Q: A tyrosine sits on one of the target's loops, in a site it shares with several aspartates and glycines. The target is a SUKH superfamily protein from Actinomycetes, possibly a single domain of it.

Target sequence: MWRDLIEGICDDADFGTPAAQREIDAAARAVGSPLPDDLSSLLMECGEVTAWYGTPYVWSANRIADENVKMYTDQAMADLYLPFEGLLFFGDNGGGDRFAFVMRGGRNHIFVWEHESDSRRWVAGGLEDYLWRSLTDGGDSWYQET

Starting 82-residue minibinder: MSEEEEFAKRAREELIPFLKAFKRLLSEGKSEDEAAEQVKKDARKRWRKSLKRKGLEHLLDFLEEFIDEFIEELREKYKELQ

This is the structural model for those sequences.
Amino acid sequence: MWRDLIEGICDDADFGTPAAQREIDAAARAVGSPLPDDLSSLLMECGEVTAWYGTPYVWSANRIADENVKMYTDQAMADLYLPFEGLLFFGDNGGGDRFAFVMRGGRNHIFVWEHESDSRRWVAGGLEDYLWRSLTDGGDSWYQET
Amino acid sequence: MSEEEEFAKRAREELIPFLKAFKRLLSEGKSEDEAAEQVKKDARKRWRKSLKRKGLEHLLDFLEEFIDEFIEELREKYKELQ
């Protein structure tokens, strides 16, 4: 159970309203591909995940839909950054950096997009790995190079 | 140092992370008052859990007095950085 896993890592995590199937389907349509199974099941169980300083580690399904459309289609983004095709964004660090699944090859690898540098870099091997790394840290050190 | 002073010192070490949260809420369209209230709620929840876990429930009343001061400090820090 995703809720039990997350509460075991971080006992002050907050959840949202569990996503309805229609909200999962709408997010998939907005992104142009099915959501990873783990992400879908987490959203339908937990709704969203915030923790620590109100940091939105996993967005709601509706926010995933909205934010990915912005990342793919906003001209201001296209003027500043390389295209985001193939990335499914699902959370952020609370400061502009965003986390995404790489939708290539059937794997659930997770990359960070660092907004100041436009860098795209592997940070976790899947949703459970991401939750473990991010929620045990509570800051940015777990994904930043030192 | 008193228990109250130690709590306040530890809480203030989290000013920058909560300021980051405040700025994120503003960027999402919240007013300053709305963002401050959300940060206050998040800080209260986090620190109430910490006090209870440490067996320091007698400090919960102090926390309620302290948290308004903390939010004022956070808003002043935000103004300094503008």
């Amino acid at each position: 159970m995703w809720r039990d896993l997350i509460e075991g890592i971080c006992d002050d995590a907050d959840f949202g309203t569990p996503a309805a199937q229609r909200e999962i389907d709408a997010a998939a349509r907005a992104v142009g591909s099915p959501l990873p199974d783990d992400l879908s099941s987490l959203l339908m169980e937990c709704g969203e995940v915030t923790a620590w300083y109100g940091t939105p580690y996993v967005w709601s399904a509706n926010r995933i839909a909205d934010e990915n459309v912005k990342m793919y289609t906003d001209q201001a983004m296209a003027d500043l950054y390389l295209p985001f095709e193939g990335l499914l964004f699902f959370g952020d660090n609370g400061g502009g950096d965003r986390f995404a699944f790489v939708m290539r090859g059937g794997r659930n690898h997770i990359f960070v997009w660092e907004h100041e540098s436009d860098s795209r870099r592997w940070v976790a091997g899947g949703l459970e790995d991401y939750l473990w790394r991010s929620l045990t840290d509570g800051g940015d050190s777990w994904y930043q190079e030192t | 140092m008193s228990e109250e002073e130690e709590f306040a010192k530890r809480a203030r070490e989290e000013l920058i992370p909560f300021l980051k949260a405040f700025k994120r809420l503003l960027s999402e369209g919240k007013s300053e008052d709305e963002a401050a209230e959300q940060v206050k709620k998040d800080a209260r929840k986090r620190w109430r859990k910490s006090l209870k876990r440490k067996g320091l429930e007698h400090l919960l009343d102090f926390l309620e007095e302290f948290i308004d001061e903390f939010i004022e400090e956070l808003r002043e820090k935000y103004k300094e950085l503008q």

How do the two meet?

A: The binder's first helix lies against that tyrosine, Tyr53, and the target's loop from Asn93 to Gly95. Its second helix faces the target's Asp11, Asp12 and Asp14. All structures and binding outcomes here are computational estimates, and none has been measured.

Q: The binder's Glu14, in the first helix, packs against the target's Tyr53 and hydrogen-bonds to it. Does E14T bind less well than the starting design?

A: Yes, it is predicted to bind far less well, and no reliable bound arrangement emerges. Threonine may be too short to cover the ring, and it suits a helix less well.

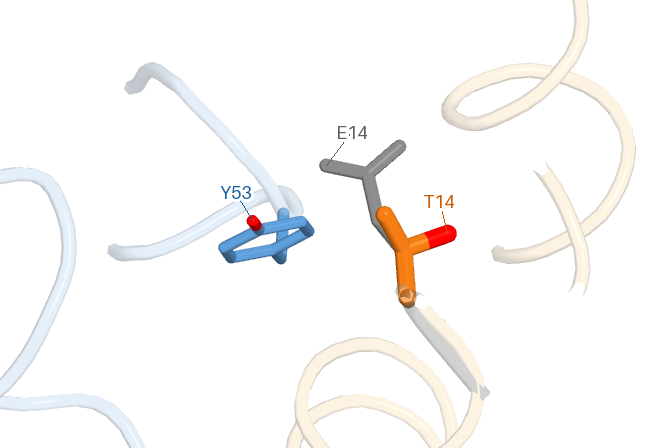
E14T laid onto the earlier design's pose beside the target's Tyr53, with the old side chain gray, the new one orange and target residues blue. Only one of the repeated predictions is pictured each time, with dashes for its possible hydrogen bonds; the discussion ignores those that don't recur across predictions.

Q: In the second helix, the binder's Lys45 rests against the target's Asp14 in a salt bridge. Is K45E a gain or a loss?

A: A predicted loss, with the binder's placement left uncertain. Glutamate probably turns an attraction into a repulsion.

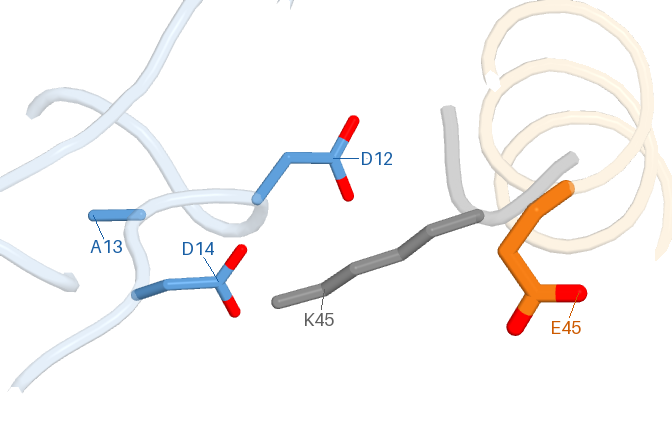
K45E with the target's Asp12, Ala13 and Asp14.

Q: The binder's Arg24, in the first helix, hydrogen-bonds to the backbone of the target's Gly54 and touches Pro56 and Gly94. Does R24Y outperform the running best?

A: No, it is predicted to underperform badly, with no convincing docked position. A rigid ring likely cannot reach in to the backbone as flexible arginine does.

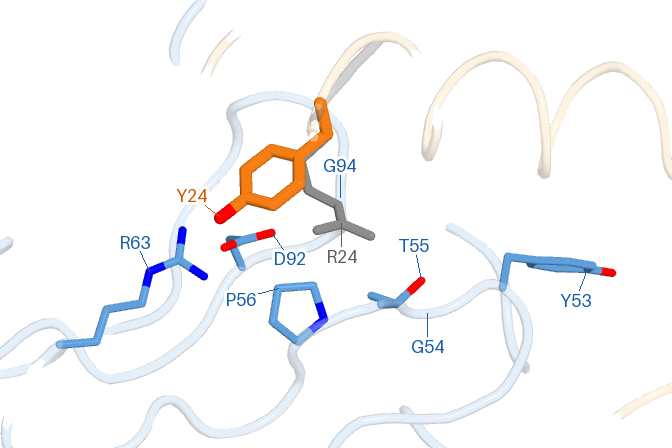
R24Y laid onto the earlier design's pose, near the target's Gly54, Pro56 and Gly94.

Q: The binder's Phe18, also in the first helix, leans on the target's Tyr53. How does F18W change affinity?

A: It raises the predicted affinity and becomes the running best. Tryptophan still leans on Tyr53, perhaps covering it better with its broader ring. The binder's Glu14 loses its hydrogen bond to that tyrosine, so that bond appears dispensable.

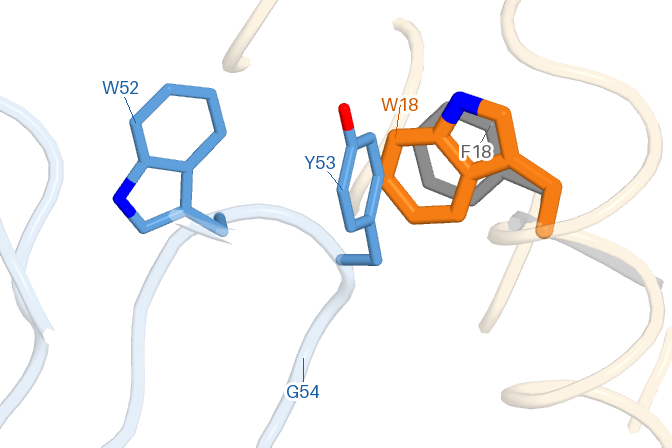
F18W with the target's Trp52, Tyr53 and Gly54.

Q: The binder's Arg46, in the second helix, pairs with the target's Asp12 and lies against Trp52 and Tyr53. Does R46I make the binder less effective?

A: Yes, much less effective in the prediction, which finds no dependable pose. Isoleucine is hydrophobic, but it presumably lacks the reach and charge to serve both the rings and the aspartate.

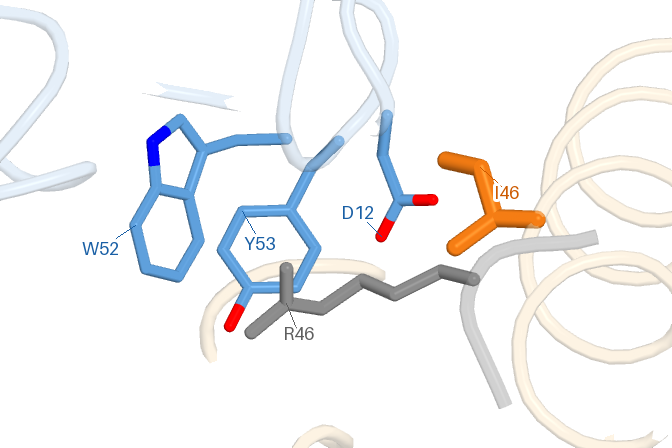
R46I with the target's Asp12, Trp52 and Tyr53.

Q: Does K45L, replacing the binder lysine paired with the target's Asp14, bind less well than the running best?

A: Yes, its predicted binding is weaker. Leucine only grazes Asp14, and the binder's Lys20 loses a hydrogen bond to the backbone of the target's Asn93. With both glutamate and leucine falling short, the positive charge seems to matter.

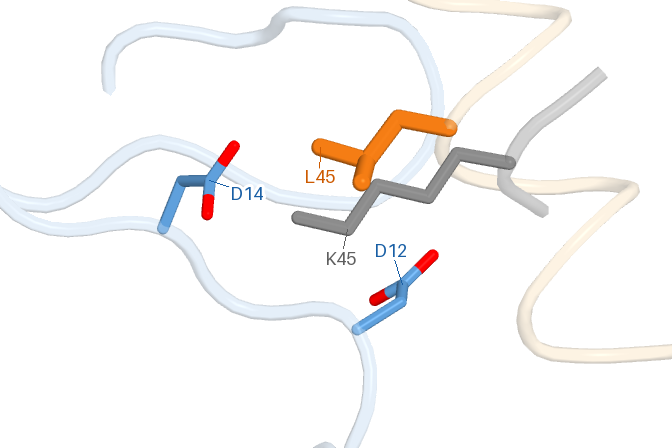
K45L with the target's Asp12 and Asp14.

Q: R46A cuts back the binder arginine that spans the target's Asp12, Trp52 and Tyr53. Gain or loss?

A: A predicted loss. Alanine keeps no lasting contact with the target, and the binder's Lys20 again lets go of the Asn93 backbone. Lost reach and charge would explain both changes at position 46, though the contacts do not show why isoleucine fares worse.

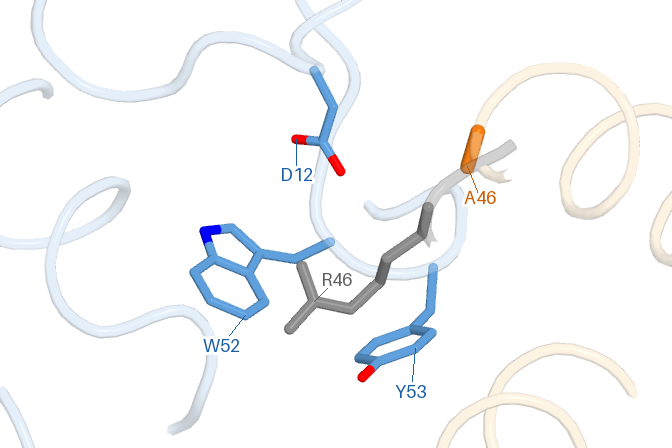
R46A with the target's Asp12, Trp52 and Tyr53.

Q: Near the end of the second helix, the binder's Arg53 forms a salt bridge with the target's Asp11. Does R53Q outperform the running best?

A: No, predicted performance is on par, so arginine stays. Glutamine hydrogen-bonds to Asp11 while the binder's Lys49 picks up a salt bridge to it, which may compensate.

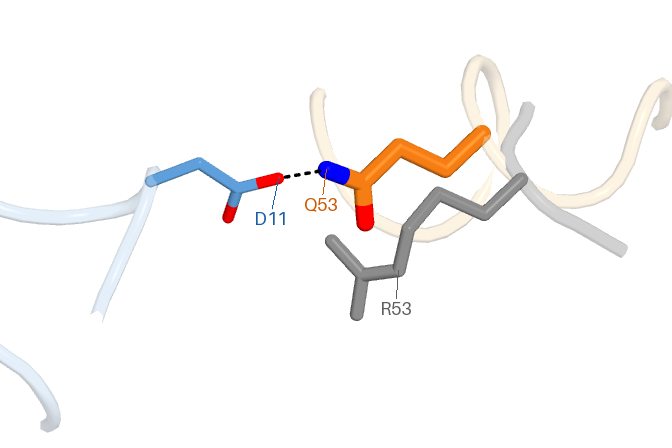
R53Q with the target's Asp11.

Q: The binder's Lys20, in the first helix, lies along the target's Asn93, Gly94 and Gly95, bonding to the Asn93 backbone and pairing with Asp140. How does K20R change affinity?

A: Predicted affinity rises sharply, and K20R joins F18W in the running best. Arginine keeps the hydrogen bond, the salt bridge and the packing on both glycines. No new partner explains the gain, but its flat tip, rich in hydrogen-bond donors, may fit this exposed backbone better.

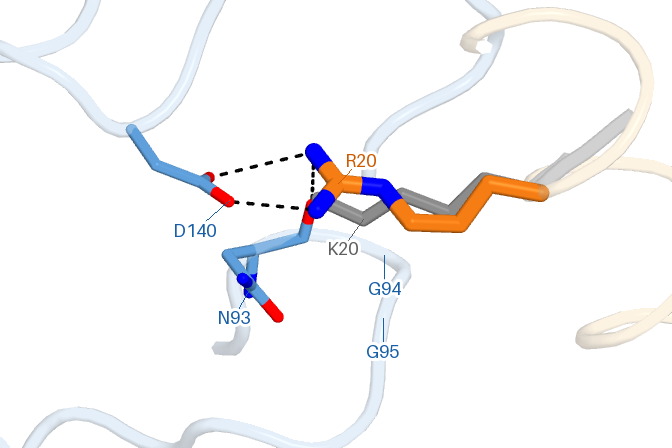
K20R with the target's Asn93, Gly94, Gly95 and Asp140.

Q: In this new background, the binder's Arg24 still meets the target's Gly54, Pro56 and Gly94. Does R24Y make the binder less effective here?

A: Yes, far less effective by prediction, again without a trustworthy pose. The gains elsewhere apparently cannot make up for exchanging this arginine for a ring.

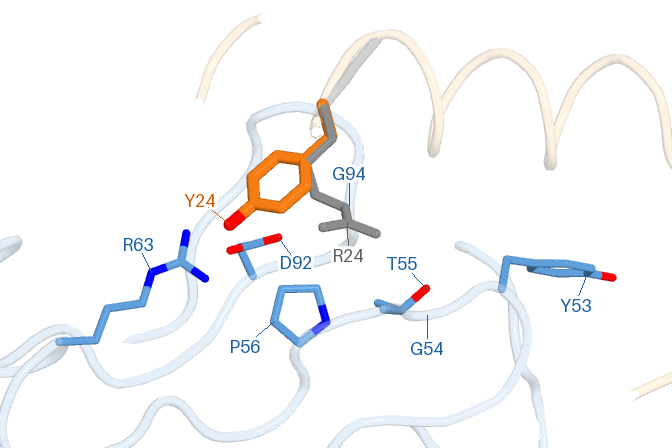
R24Y laid onto the earlier design's pose, among the target's Gly54, Pro56 and Gly94.

Q: R53K alters the binder arginine paired with the target's Asp11. Does it bind less well than the running best?

A: No, it is expected to bind about as well, and it is not carried forward. Lysine keeps the salt bridge. Since glutamine also serves, this position seems content with various long polar side chains.

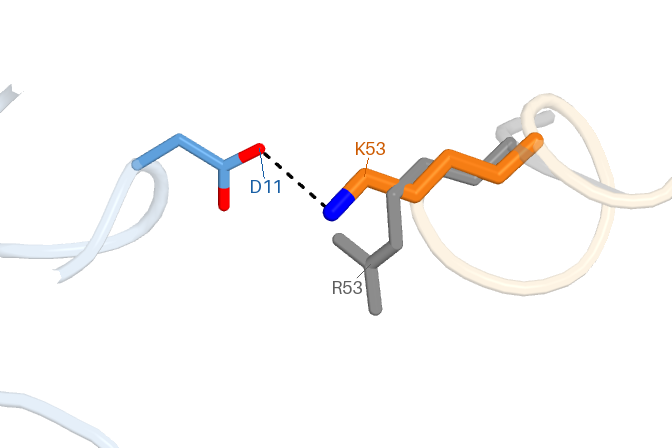
R53K with the target's Asp11.

Q: The binder's Glu4, early in the first helix, has no persistent contact with the target. Is E4K a gain or a loss?

A: Neither in the prediction, so glutamate remains. Lysine finds no partner either, which suggests that added positive charge does little away from the interface.

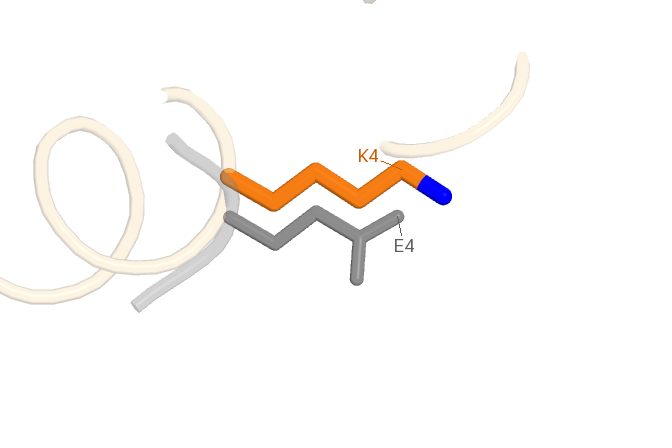
E4K, with no target residue close enough to be drawn.

Q: The binder's Arg20 bonds to the target's Asn93 backbone, covers Gly94 and Gly95, and pairs with Asp140. Does R20Q outperform the running best?

A: No, it is predicted to underperform. Glutamine still covers the glycines but loses both the hydrogen bond and the salt bridge, so packing alone is probably not enough.

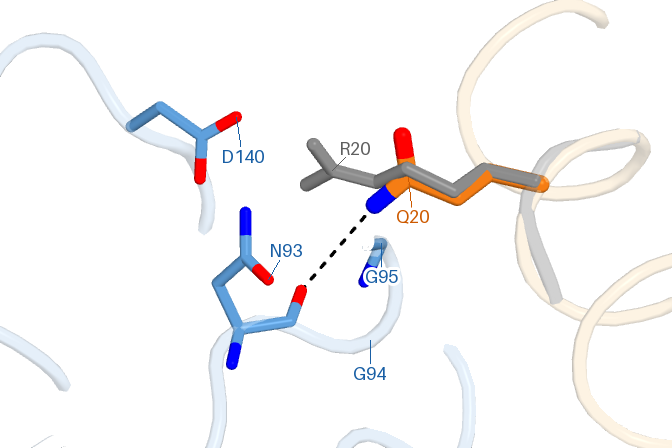
R20Q with the target's Asn93, Gly94, Gly95 and Asp140.

Q: The binder's Lys45 still pairs with the target's Asp14. How does K45E change affinity now that Trp18 and Arg20 are in the binder?

A: It lowers predicted affinity steeply, and no credible complex emerges. As before, an acid facing the target's aspartates is the likely cause.

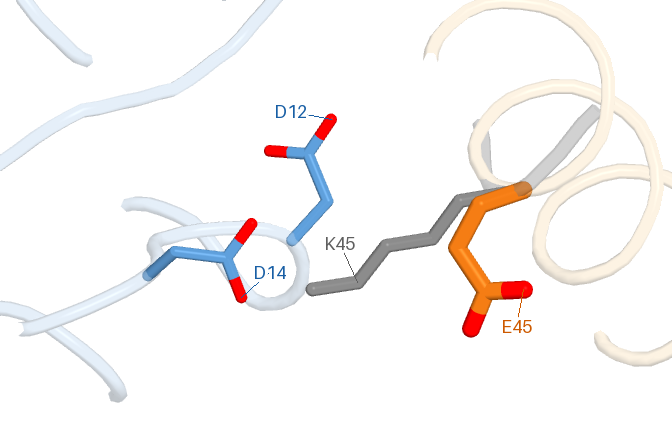
K45E laid onto the earlier design's pose, by the target's Asp12 and Asp14.

Q: The binder's Asp42, in the second helix, just brushes the target's Gly54. Does D42L make the binder less effective?

A: No, it is predicted to be more effective, and it enters the running best. Leucine settles against Gly54, and the binder's Ala21 now touches the target's Tyr53. Meanwhile the binder's Arg24 leaves the target's Pro56, and its Glu28 loses a salt bridge to the target's Arg63. A nonpolar side chain plausibly fits against glycine better, and it removes a negative charge near an acidic site.

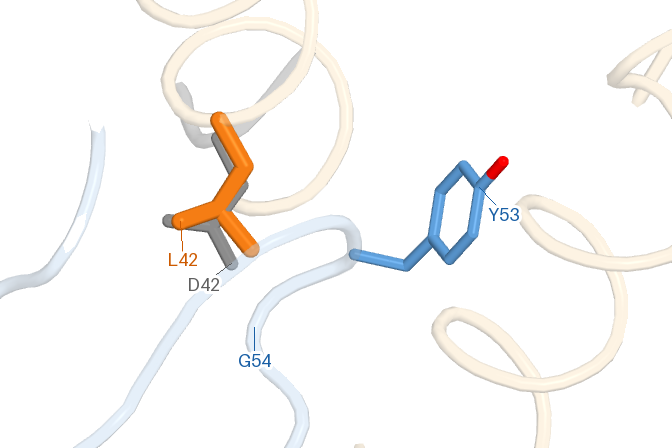
D42L with the target's Tyr53 and Gly54.

Q: The binder's Leu56 sits in a loop, without sustained contact with the target. Does L56Q bind less well than the running best?

A: No, predicted binding is about the same, and leucine stays. Glutamine also makes no stable contact, so the position probably lies outside the interface.

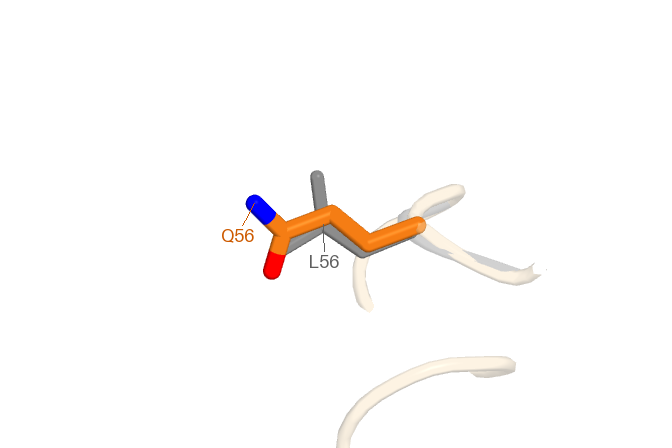
L56Q, with no target residue near enough to be drawn.

Q: Which design comes out ahead overall?

A: F18W+K20R+D42L, which has a confidently modelled interface and is predicted to bind far better than the start.

Final sequence: MSEEEEFAKRAREELIPWLRAFKRLLSEGKSEDEAAEQVKKLARKRWRKSLKRKGLEHLLDFLEEFIDEFIEELREKYKELQ

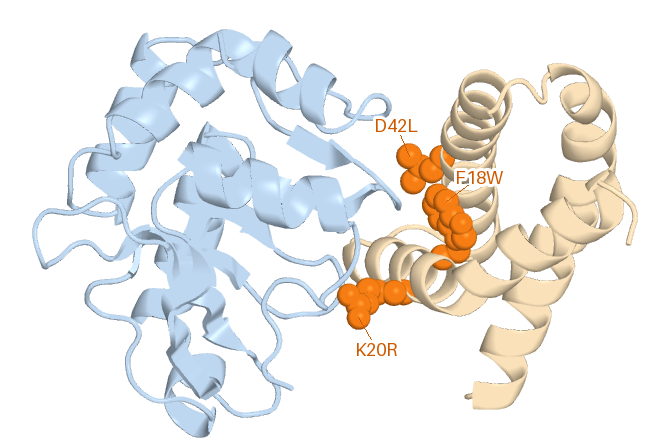
The final complex, with the target pale blue, the binder pale orange and the side chains changed by F18W+K20R+D42L as orange spheres.

Q: What does this target want from a binder?

A: The predictions favor close packing around the target's Tyr53, supplied by the binder's Glu14, Pro17, Trp18 and Ala21, with tryptophan preferred to phenylalanine at 18. They also favor a nonpolar leucine at binder position 42, against the target's Gly54.

Around that patch they favor long, positively charged side chains on the binder. Arg20 serves the target's Asn93 backbone and Asp140, while Arg24 bonds to the backbone of Tyr53 and Gly54. Lys45 pairs with the target's Asp14, Arg46 spans Asp12 and Trp52, and Lys49 lies along Asp11 and Asp12. Binder position 53 accepts arginine, lysine or glutamine, and the changes at 4 and 56 make little difference.

The predictions count against threonine at binder position 14, glutamine at 20, tyrosine at 24, an acid or leucine at 45, and shorter nonpolar side chains at 46.